The target is a PepSY domain-containing protein from Alphaproteobacteria.

Target sequence: MKKTLLAAIMMLAAVPAFAEPSCNPGAELTPIWQSIKTFEDEGGEVMSFKINGGGCYEIYGKVDGANMEVFFDPNTGEELDRIEA

Starting nanobody, numbered sequentially along the chain: QVQLQESGGGLVQAGGSLRLSCAASGRTLRHYAMGWFRQAPGKEREFVAAIRSGGAPLYDADSVKGRFAISRDNAKNTVYLQMNSLKPEDTAVYYCAAYRSGTRYFTEENVAYWGQGTQVTVSS

Predicted complex (target, then binder):
């Protein structure tokens, strides 16, 4: 027998939140090591790096004991946002 | 610890402009999402605007309606709120906020550090 759960459709849309950043990589990208070096110089521990689905450089790493997704603009190498994983 | 100090508040005529500043000491703000809240007498403190570490802004659309602009200068460790076309209903104490690192939601419970507030009074 299938279990059917009715989803409660309620008013959660008013909470202020950012979506993950979107990037638009250009013809010449900053070196990926620049973002990694910046993150490590500030005490971060890199666990993985990728160019994500939004086109940003993304470091998954540890900062002060928390797992963090940190986003960089591939055109400038500057940090755009960080989100606790 | 971080200390946040607001400035730039005061009395202004309706239709006027003010620029609020929030200077931080003790720690760089560059990895923090930052925000502004306000509290009118007898009302709950409400969200006004937030800004990502990379500078992308978020506004409370109903109250702001394109009249306010949040910005940051990480070299000066300072966040700004430019307020234009001010109305008497913008009268409130304005608070600078630094959110805990990595938050997705910019509600009061995710604020790690508050400023002391600066009074903005808009006369009719």
């Amino acid at each position: 027998m299938k279990k059917t759960l009715l989803a409660a459709i309620m008013m959660l849309a008013a909470v202020p939140a950012f979506a993950e950043p979107s990037c638009n990589p250009g013809a010449e990208l900053t070196p990926i090591w620049q973002s990694i070096k910046t993150f490590e110089d500030e005490g971060g521990e890199v666990m993985s790096f990728k160019i994500n689905g939004g086109g940003c450089y993304e470091i998954y790493g540890k900062v002060d004991g928390a797992n963090m997704e940190v986003f960089f603009d591939p055109n400038t190498g500057e940090e755009l946002d960080r989100i606790e994983a | 610890q971080v200390q946040l100090q607001e400035s730039g508040g005061g009395l202004v005529q309706a239709g006027g402009s003010l620029r609020l500043s929030c200077a931080a000491s003790g720690r760089t703000l560059r990895h923090y999402a930052m925000g502004w809240f306000r509290q009118a007498p007898g009302k709950e403190r409400e969200f006004v605007a937030a800004i990502r570490s990379g500078g992308a802004p978020l506004y409370d659309a109903d109250s702001v309606k394109g009249r306010f602009a949040i910005s940051r200068d990480n070299a000066k460790n300072t966040v700004y709120l430019q307020m234009n076309s001010l109305k008497p209903e913008d009268t409130a104490v304005y608070y600078c906020a630094a959110y805990r690192s990595g938050t997705r939601y910019f509600t009061e419970e995710n604020v790690a550090y508050w400023g002391q507030g600066t009074q903005v009074t808009v006369s009719s």

All structures, and all gains, losses and neutral effects described here, are computational estimates rather than measurements.

## Variant 1: positions 100 and 102

The outcome of mutating R to Y at position 100 and G to Q at position 102, both in the binder's CDR3, is a large loss of predicted binding. In the starting design, which serves as the baseline, both residues hold the target's E84, R100 through a salt bridge and G102 through a hydrogen bond between backbones. The variant cannot be placed reliably on the target, so its contacts are unknown and neither mutation can be blamed alone. Both are discarded.

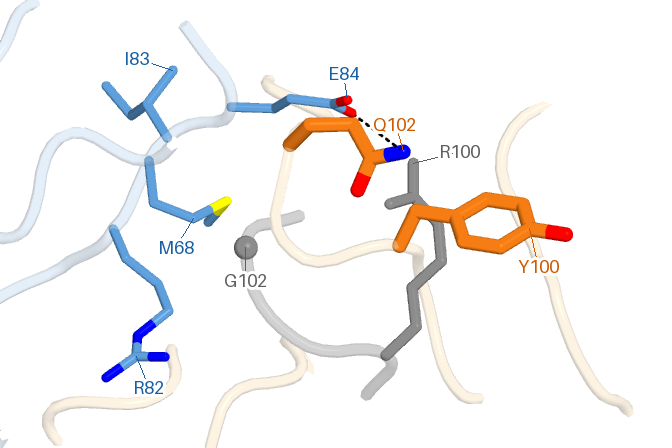
R to Y at position 100 and G to Q at position 102, with old side chains in gray, new ones in orange and the target's M68, R82, I83 and E84 in blue. In every panel, a dashed line is a polar contact in that particular model; the description keeps to bonds found in a majority of the models.

## Variant 2: position 52

For R to F at position 52, in CDR2, the prediction is sharply reduced binding. R52 lies against the target's F18, P21 and D81, forms a salt bridge with D81 and donates a hydrogen bond to the backbone of A19. A phenyl ring can supply neither polar interaction, which may explain why no dependable model of the complex emerges. The baseline is unchanged.

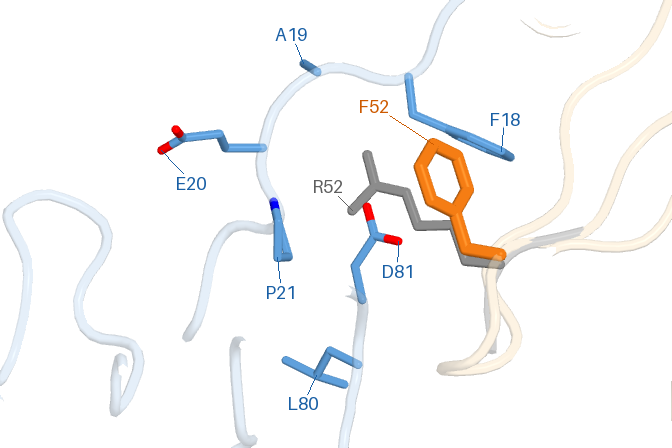
R to F at position 52, superimposed on the baseline pose, with target residues F18 to P21, L80 and D81.

## Variant 3: position 51

With I to Y at position 51, in CDR2, predicted binding is diminished. I51 only grazes the target's F18, and the tyrosine finds no lasting partner on the target. The binder's A50 and L58 lose their packing against F18, and L58 also leaves the target's A17, although the binder's R104 gains a backbone hydrogen bond with F18. The larger ring may act indirectly, by displacing its neighbours. I51 is retained.

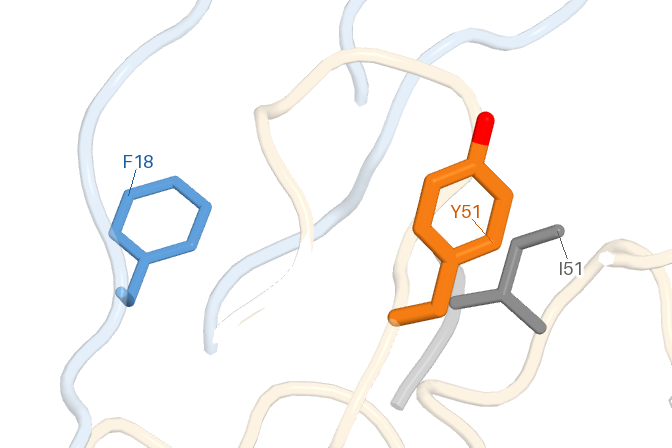
I to Y at position 51, beside the target's F18.

## Variant 4: position 57

The outcome of P to A at position 57, in CDR2, is no real change in predicted binding. Both residues sit at the margin of the target's F18, and the only contact lost is between that ring and the binder's A50. The rigidity of proline thus appears to matter little here, but the mutation offers no advantage and is not adopted.

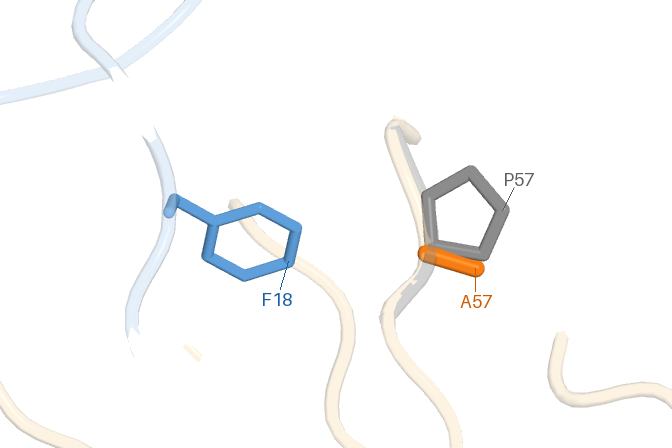
P to A at position 57, beside the target's F18.

## Variant 5: position 53

For S to Y at position 53, in CDR2, the prediction is reduced binding. Serine hydrogen-bonds to the backbone of the target's L80, whereas tyrosine merely brushes E79 and L80. The binder's R52 also trades its hydrogen bond to the target backbone at A19 for one at R82, and the binder's A50 leaves the target's F18. Tyrosine probably carries its hydroxyl too far out to replace that of serine. S53 stays.

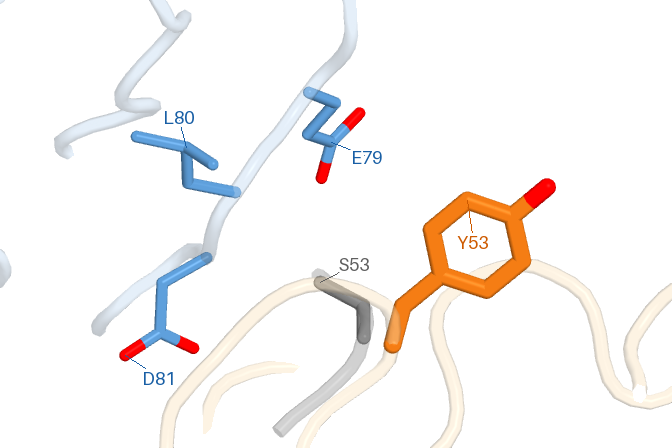
S to Y at position 53, with the target's E79, L80 and D81.

## Variant 6: position 52

With R to Q at position 52, predicted binding is enhanced. Glutamine keeps the contact with the target's F18 and the hydrogen bond to the A19 backbone, rests against A19, and replaces the D81 salt bridge with a hydrogen bond. The binder's S53 and G54 now also hydrogen-bond to D81. In exchange, the binder's H31 loses its hydrogen bond to the target's R82, and its A50 and L58 lose packing against the target's F18 and A17, respectively.

Read alongside the phenylalanine result, this suggests that the position needs hydrogen bonding more than charge, and that a shorter side chain lets CDR2 approach D81. The variant becomes the baseline.

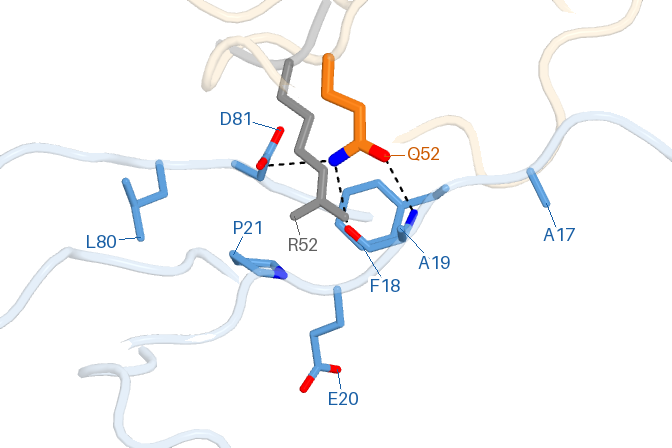
R to Q at position 52, with target residues A17 to P21, L80 and D81.

## Variant 7: positions 101 and 102

The outcome of S to R at position 101 and G to S at position 102, in CDR3, is a large loss of predicted binding. Residue 101 remains peripheral, while S102 leans on the target's E84 without the backbone hydrogen bond that glycine makes. The binder's R104 gains a salt bridge with the target's E69, but R30 and H31 in CDR1 lose their polar links to the target's E42 and E79. Such distant changes suggest that the whole nanobody shifts. Neither mutation is kept.

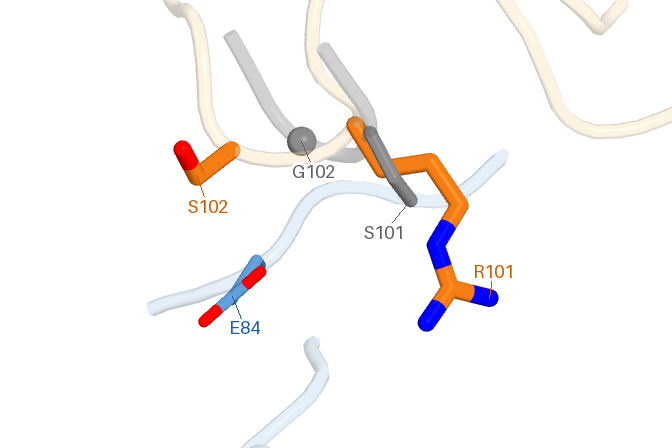
S to R at position 101 and G to S at position 102 near the target's E84, with the baseline binder superimposed on the new pose.

## Variant 8: position 30

For R to S at position 30, in CDR1, the prediction is weaker binding. R30 forms a salt bridge with E42 on a target helix, and the short, neutral serine makes no persistent contact. Because the other contacts are unchanged, the missing charge pair is the likely cause. R30 is retained.

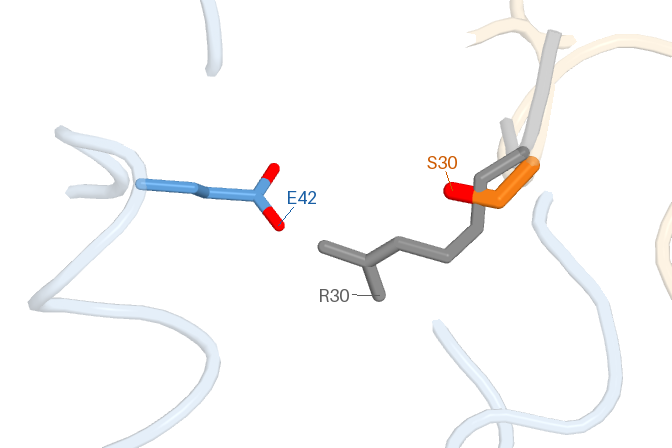
R to S at position 30, with the target's E42.

## Variant 9: position 106

With F to W at position 106, in CDR3, predicted binding is greatly diminished. Tryptophan still covers the target's P16, A17 and F18, but the backbone hydrogen bond to P16 disappears. Framework residue F47 also loses P16, and the binder's S53 releases the target's D81. New contacts, including those of the binder's A33 and A50 with F18, do not compensate. The indole may be too bulky to let the two backbones meet, and the mutation is discarded.

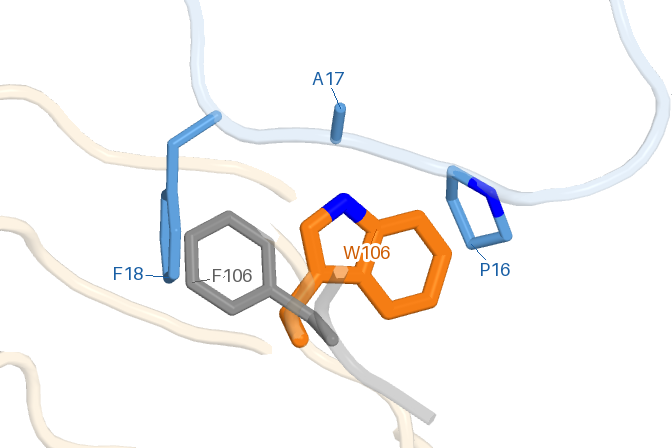
F to W at position 106, with the target's P16, A17 and F18.

## Variant 10: position 106

The outcome of F to L at position 106 is a loss of predicted binding. Leucine preserves both the backbone hydrogen bond with the target's P16 and the packing along P16 to F18. The differences lie in CDR2, where A50 and L58 gain packing but Q52 and S53 lose hydrogen bonds to the target's A19 and D81, respectively. Those losses may contribute, as the local contacts do not explain the result. The baseline stands.

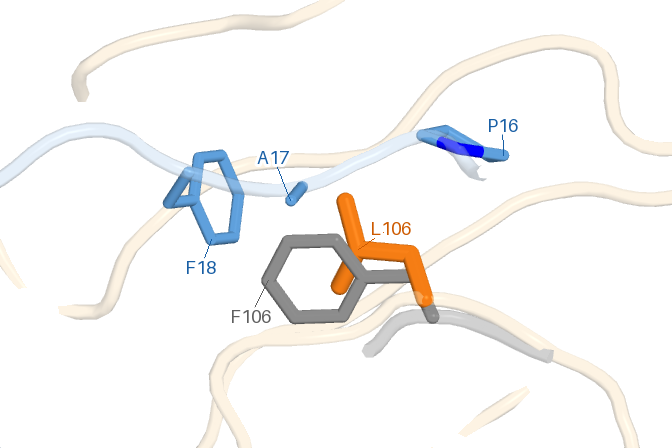
F to L at position 106, with the target's P16, A17 and F18.

## Variant 11: position 100

For R to K at position 100, the prediction is essentially unaltered binding. Lysine keeps the positive charge but does not sustain arginine's salt bridge with the target's E84. That bridge therefore seems to contribute little, as is common for charge pairs accessible to water. The baseline keeps R100.

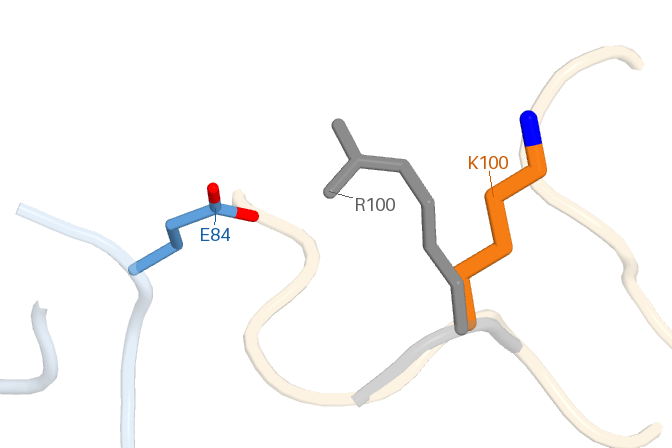
R to K at position 100, with the target's E84.

## Variant 12: position 102

With G to A at position 102, predicted binding is greatly diminished. Alanine retains the backbone hydrogen bond with the target's E84 and adds packing against M68, R82, I83 and E84, yet the binder's S53 loses hydrogen bonds to L80 and D81 on the same target strand. Even a methyl group may crowd this site or disfavor a backbone conformation open to glycine. Replacing G102 could therefore also account for variants 1 and 7, although their other mutations may contribute. Glycine stays.

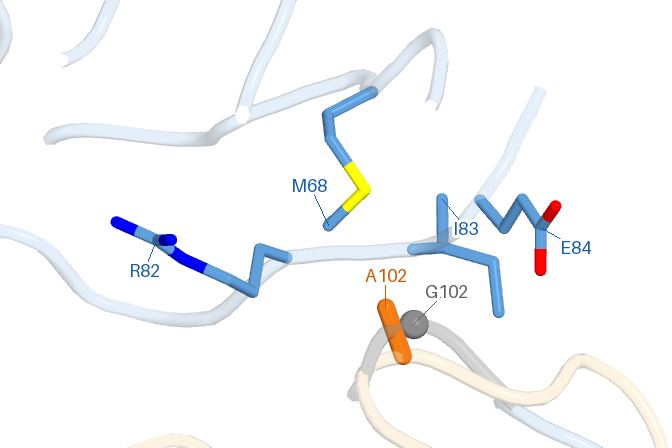
G to A at position 102, with the target's M68, R82, I83 and E84.

## Variant 13: position 58

The outcome of L to F at position 58, in CDR2, is a large loss of predicted binding. L58 rests against the target's P16 in the baseline, whereas the variant has no trustworthy bound arrangement. A rigid aromatic ring may not fit the space that leucine occupies, though no contacts are available to confirm this. L58 is retained.

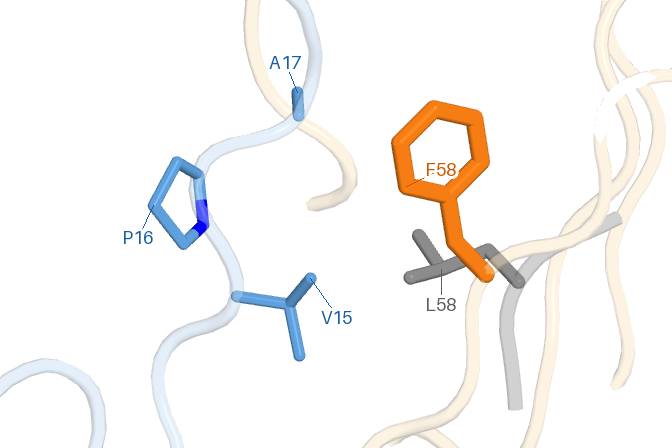
L to F at position 58, with the target's V15, P16 and A17.

## Variant 14: positions 31 and 102

For H to Q at position 31, in CDR1, together with G to Q at position 102, the prediction is much weaker binding. In the baseline, H31 hydrogen-bonds to the target's E42 and E79 and lies against R82, while the binder's G102 pairs with the backbone of the target's E84. The variant's placement is uncertain. Since losing glycine could suffice, little can be inferred about position 31, and both mutations are dropped.

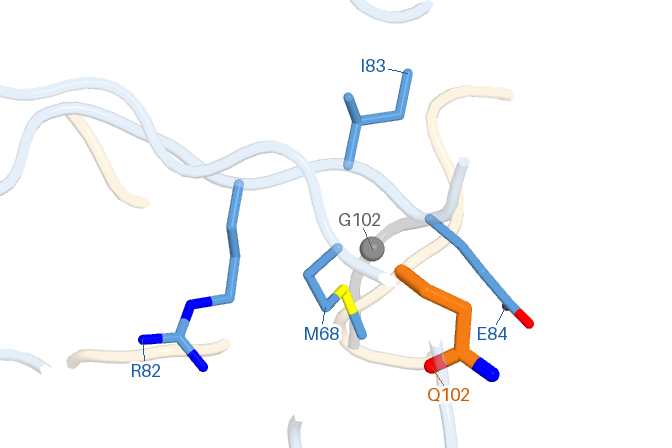
G to Q at position 102, superimposed on the baseline pose, with the target's M68, R82, I83 and E84.

## Variant 15: position 104

With R to L at position 104, in CDR3, predicted binding falls steeply. R104 links two target segments, hydrogen-bonding through its backbone to F18 and lying against I83. Leucine could in principle do both, but the variant yields no reliable complex. Arginine's reach, or its charge near an acidic surface, may be what matters. R104 stays.

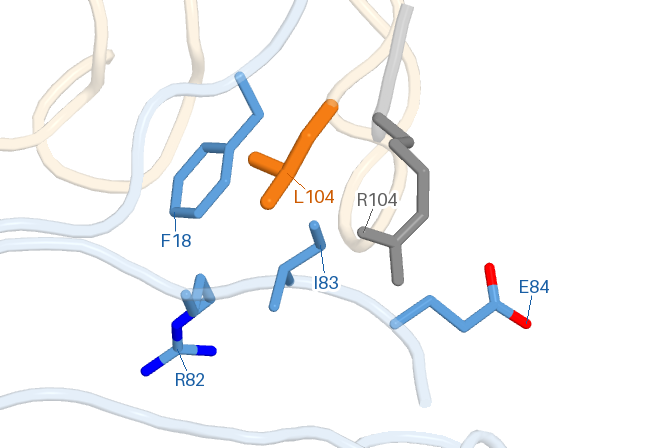
R to L at position 104, superimposed on the baseline pose, with the target's F18, R82, I83 and E84.

## Variant 16: positions 33 and 101

The outcome of A to K at position 33, in CDR1, and S to I at position 101, in CDR3, is a gain in predicted binding. Whereas A33 has no stable contact, K33 runs along the target's F18, forms a salt bridge with D81 and hydrogen-bonds to the R82 backbone. Lysine's hydrocarbon stem and charged tip seem well matched to this mixed surface. I101 settles against the target's R82, which serine only skims.

Elsewhere, the binder's H31 regains its hydrogen bond to R82 and its A50 and L58 meet F18, while its F47 loses the target's P16 and its S53 loses the bonds to D81. The gain cannot be apportioned between the mutations, and both enter the baseline.

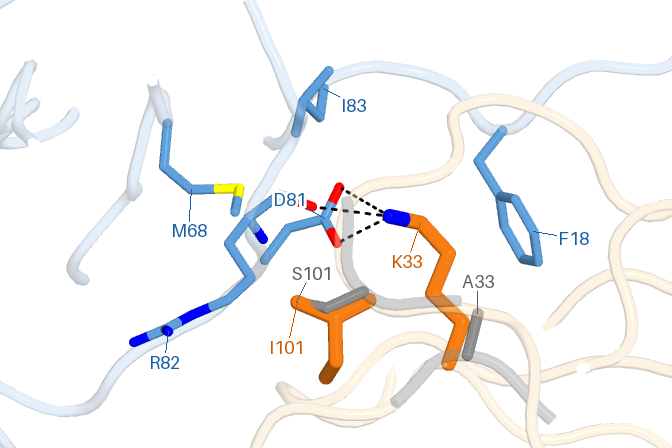
A to K at position 33 and S to I at position 101, with the target's F18, M68, D81, R82 and I83.

## Variant 17: position 106

For F to A at position 106, the prediction is stronger binding. Alanine gives up the target's A17 but keeps the backbone hydrogen bond with P16 and contact with P16 and F18. The binder's F47 and L58 now close against P16, and L58 also reaches A17, suggesting that removing the ring lets the target loop settle against them. Size alone is not a sufficient explanation, because leucine fares worse than phenylalanine, and the benefit may depend on the K33 and I101 now in the binder. The mutation is kept.

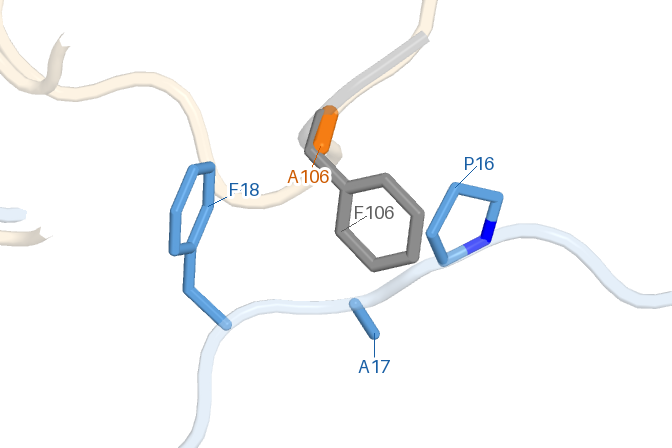
F to A at position 106, with the target's P16, A17 and F18.

## The resulting design and its interface

Variant 17 is the best design overall, with predicted binding far better than that of the starting nanobody. It combines A to K at position 33, R to Q at position 52, S to I at position 101 and F to A at position 106, and its interface is modelled with confidence.

Final sequence: QVQLQESGGGLVQAGGSLRLSCAASGRTLRHYKMGWFRQAPGKEREFVAAIQSGGAPLYDADSVKGRFAISRDNAKNTVYLQMNSLKPEDTAVYYCAAYRIGTRYATEENVAYWGQGTQVTVSS

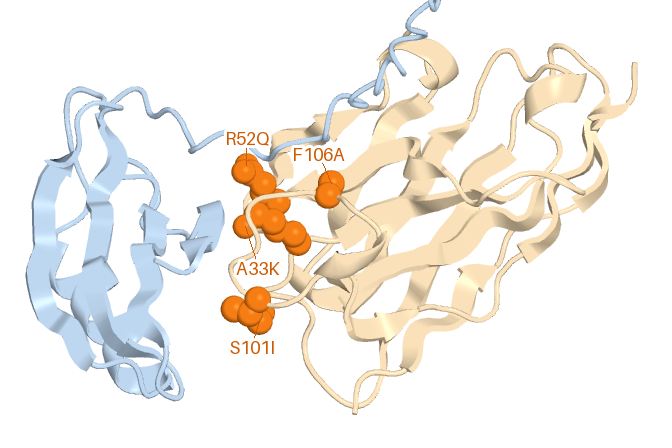
The whole final complex, with the target in pale blue, the binder in pale orange and the side chains that differ from the start as orange spheres.

The predictions favor a binder that holds both the target's nonpolar V15 to A19 loop and its charged E79 to E84 segment. Between them, flexible hydrogen-bond donors are preferred: Q52 and K33 each reach the target's F18 and D81, although K33 is tested only alongside I101. Against the loop, the favored binder surface is hydrophobic, comprising F47, A50, L58, Y99 and Y105, with a small A106 bonded to the backbone of the target's P16. Along the strand, the binder's G54 and G102 supply backbone hydrogen bonds and its long, basic R104 lies against the target's I83. The binder's positive R30 and polar H31 engage the target's E42.

The predictions disfavor replacing glycine at binder position 102, exchanging arginine for a shorter neutral residue at 30 or 104, introducing aromatic rings at 51, 52, 53 or 58, and placing tryptophan or leucine at 106. Alanine at 57 and lysine at 100 are tolerated without benefit. Overall, they favor side chains that leave room for the backbones to pair and that offer polar partners to the target's D81.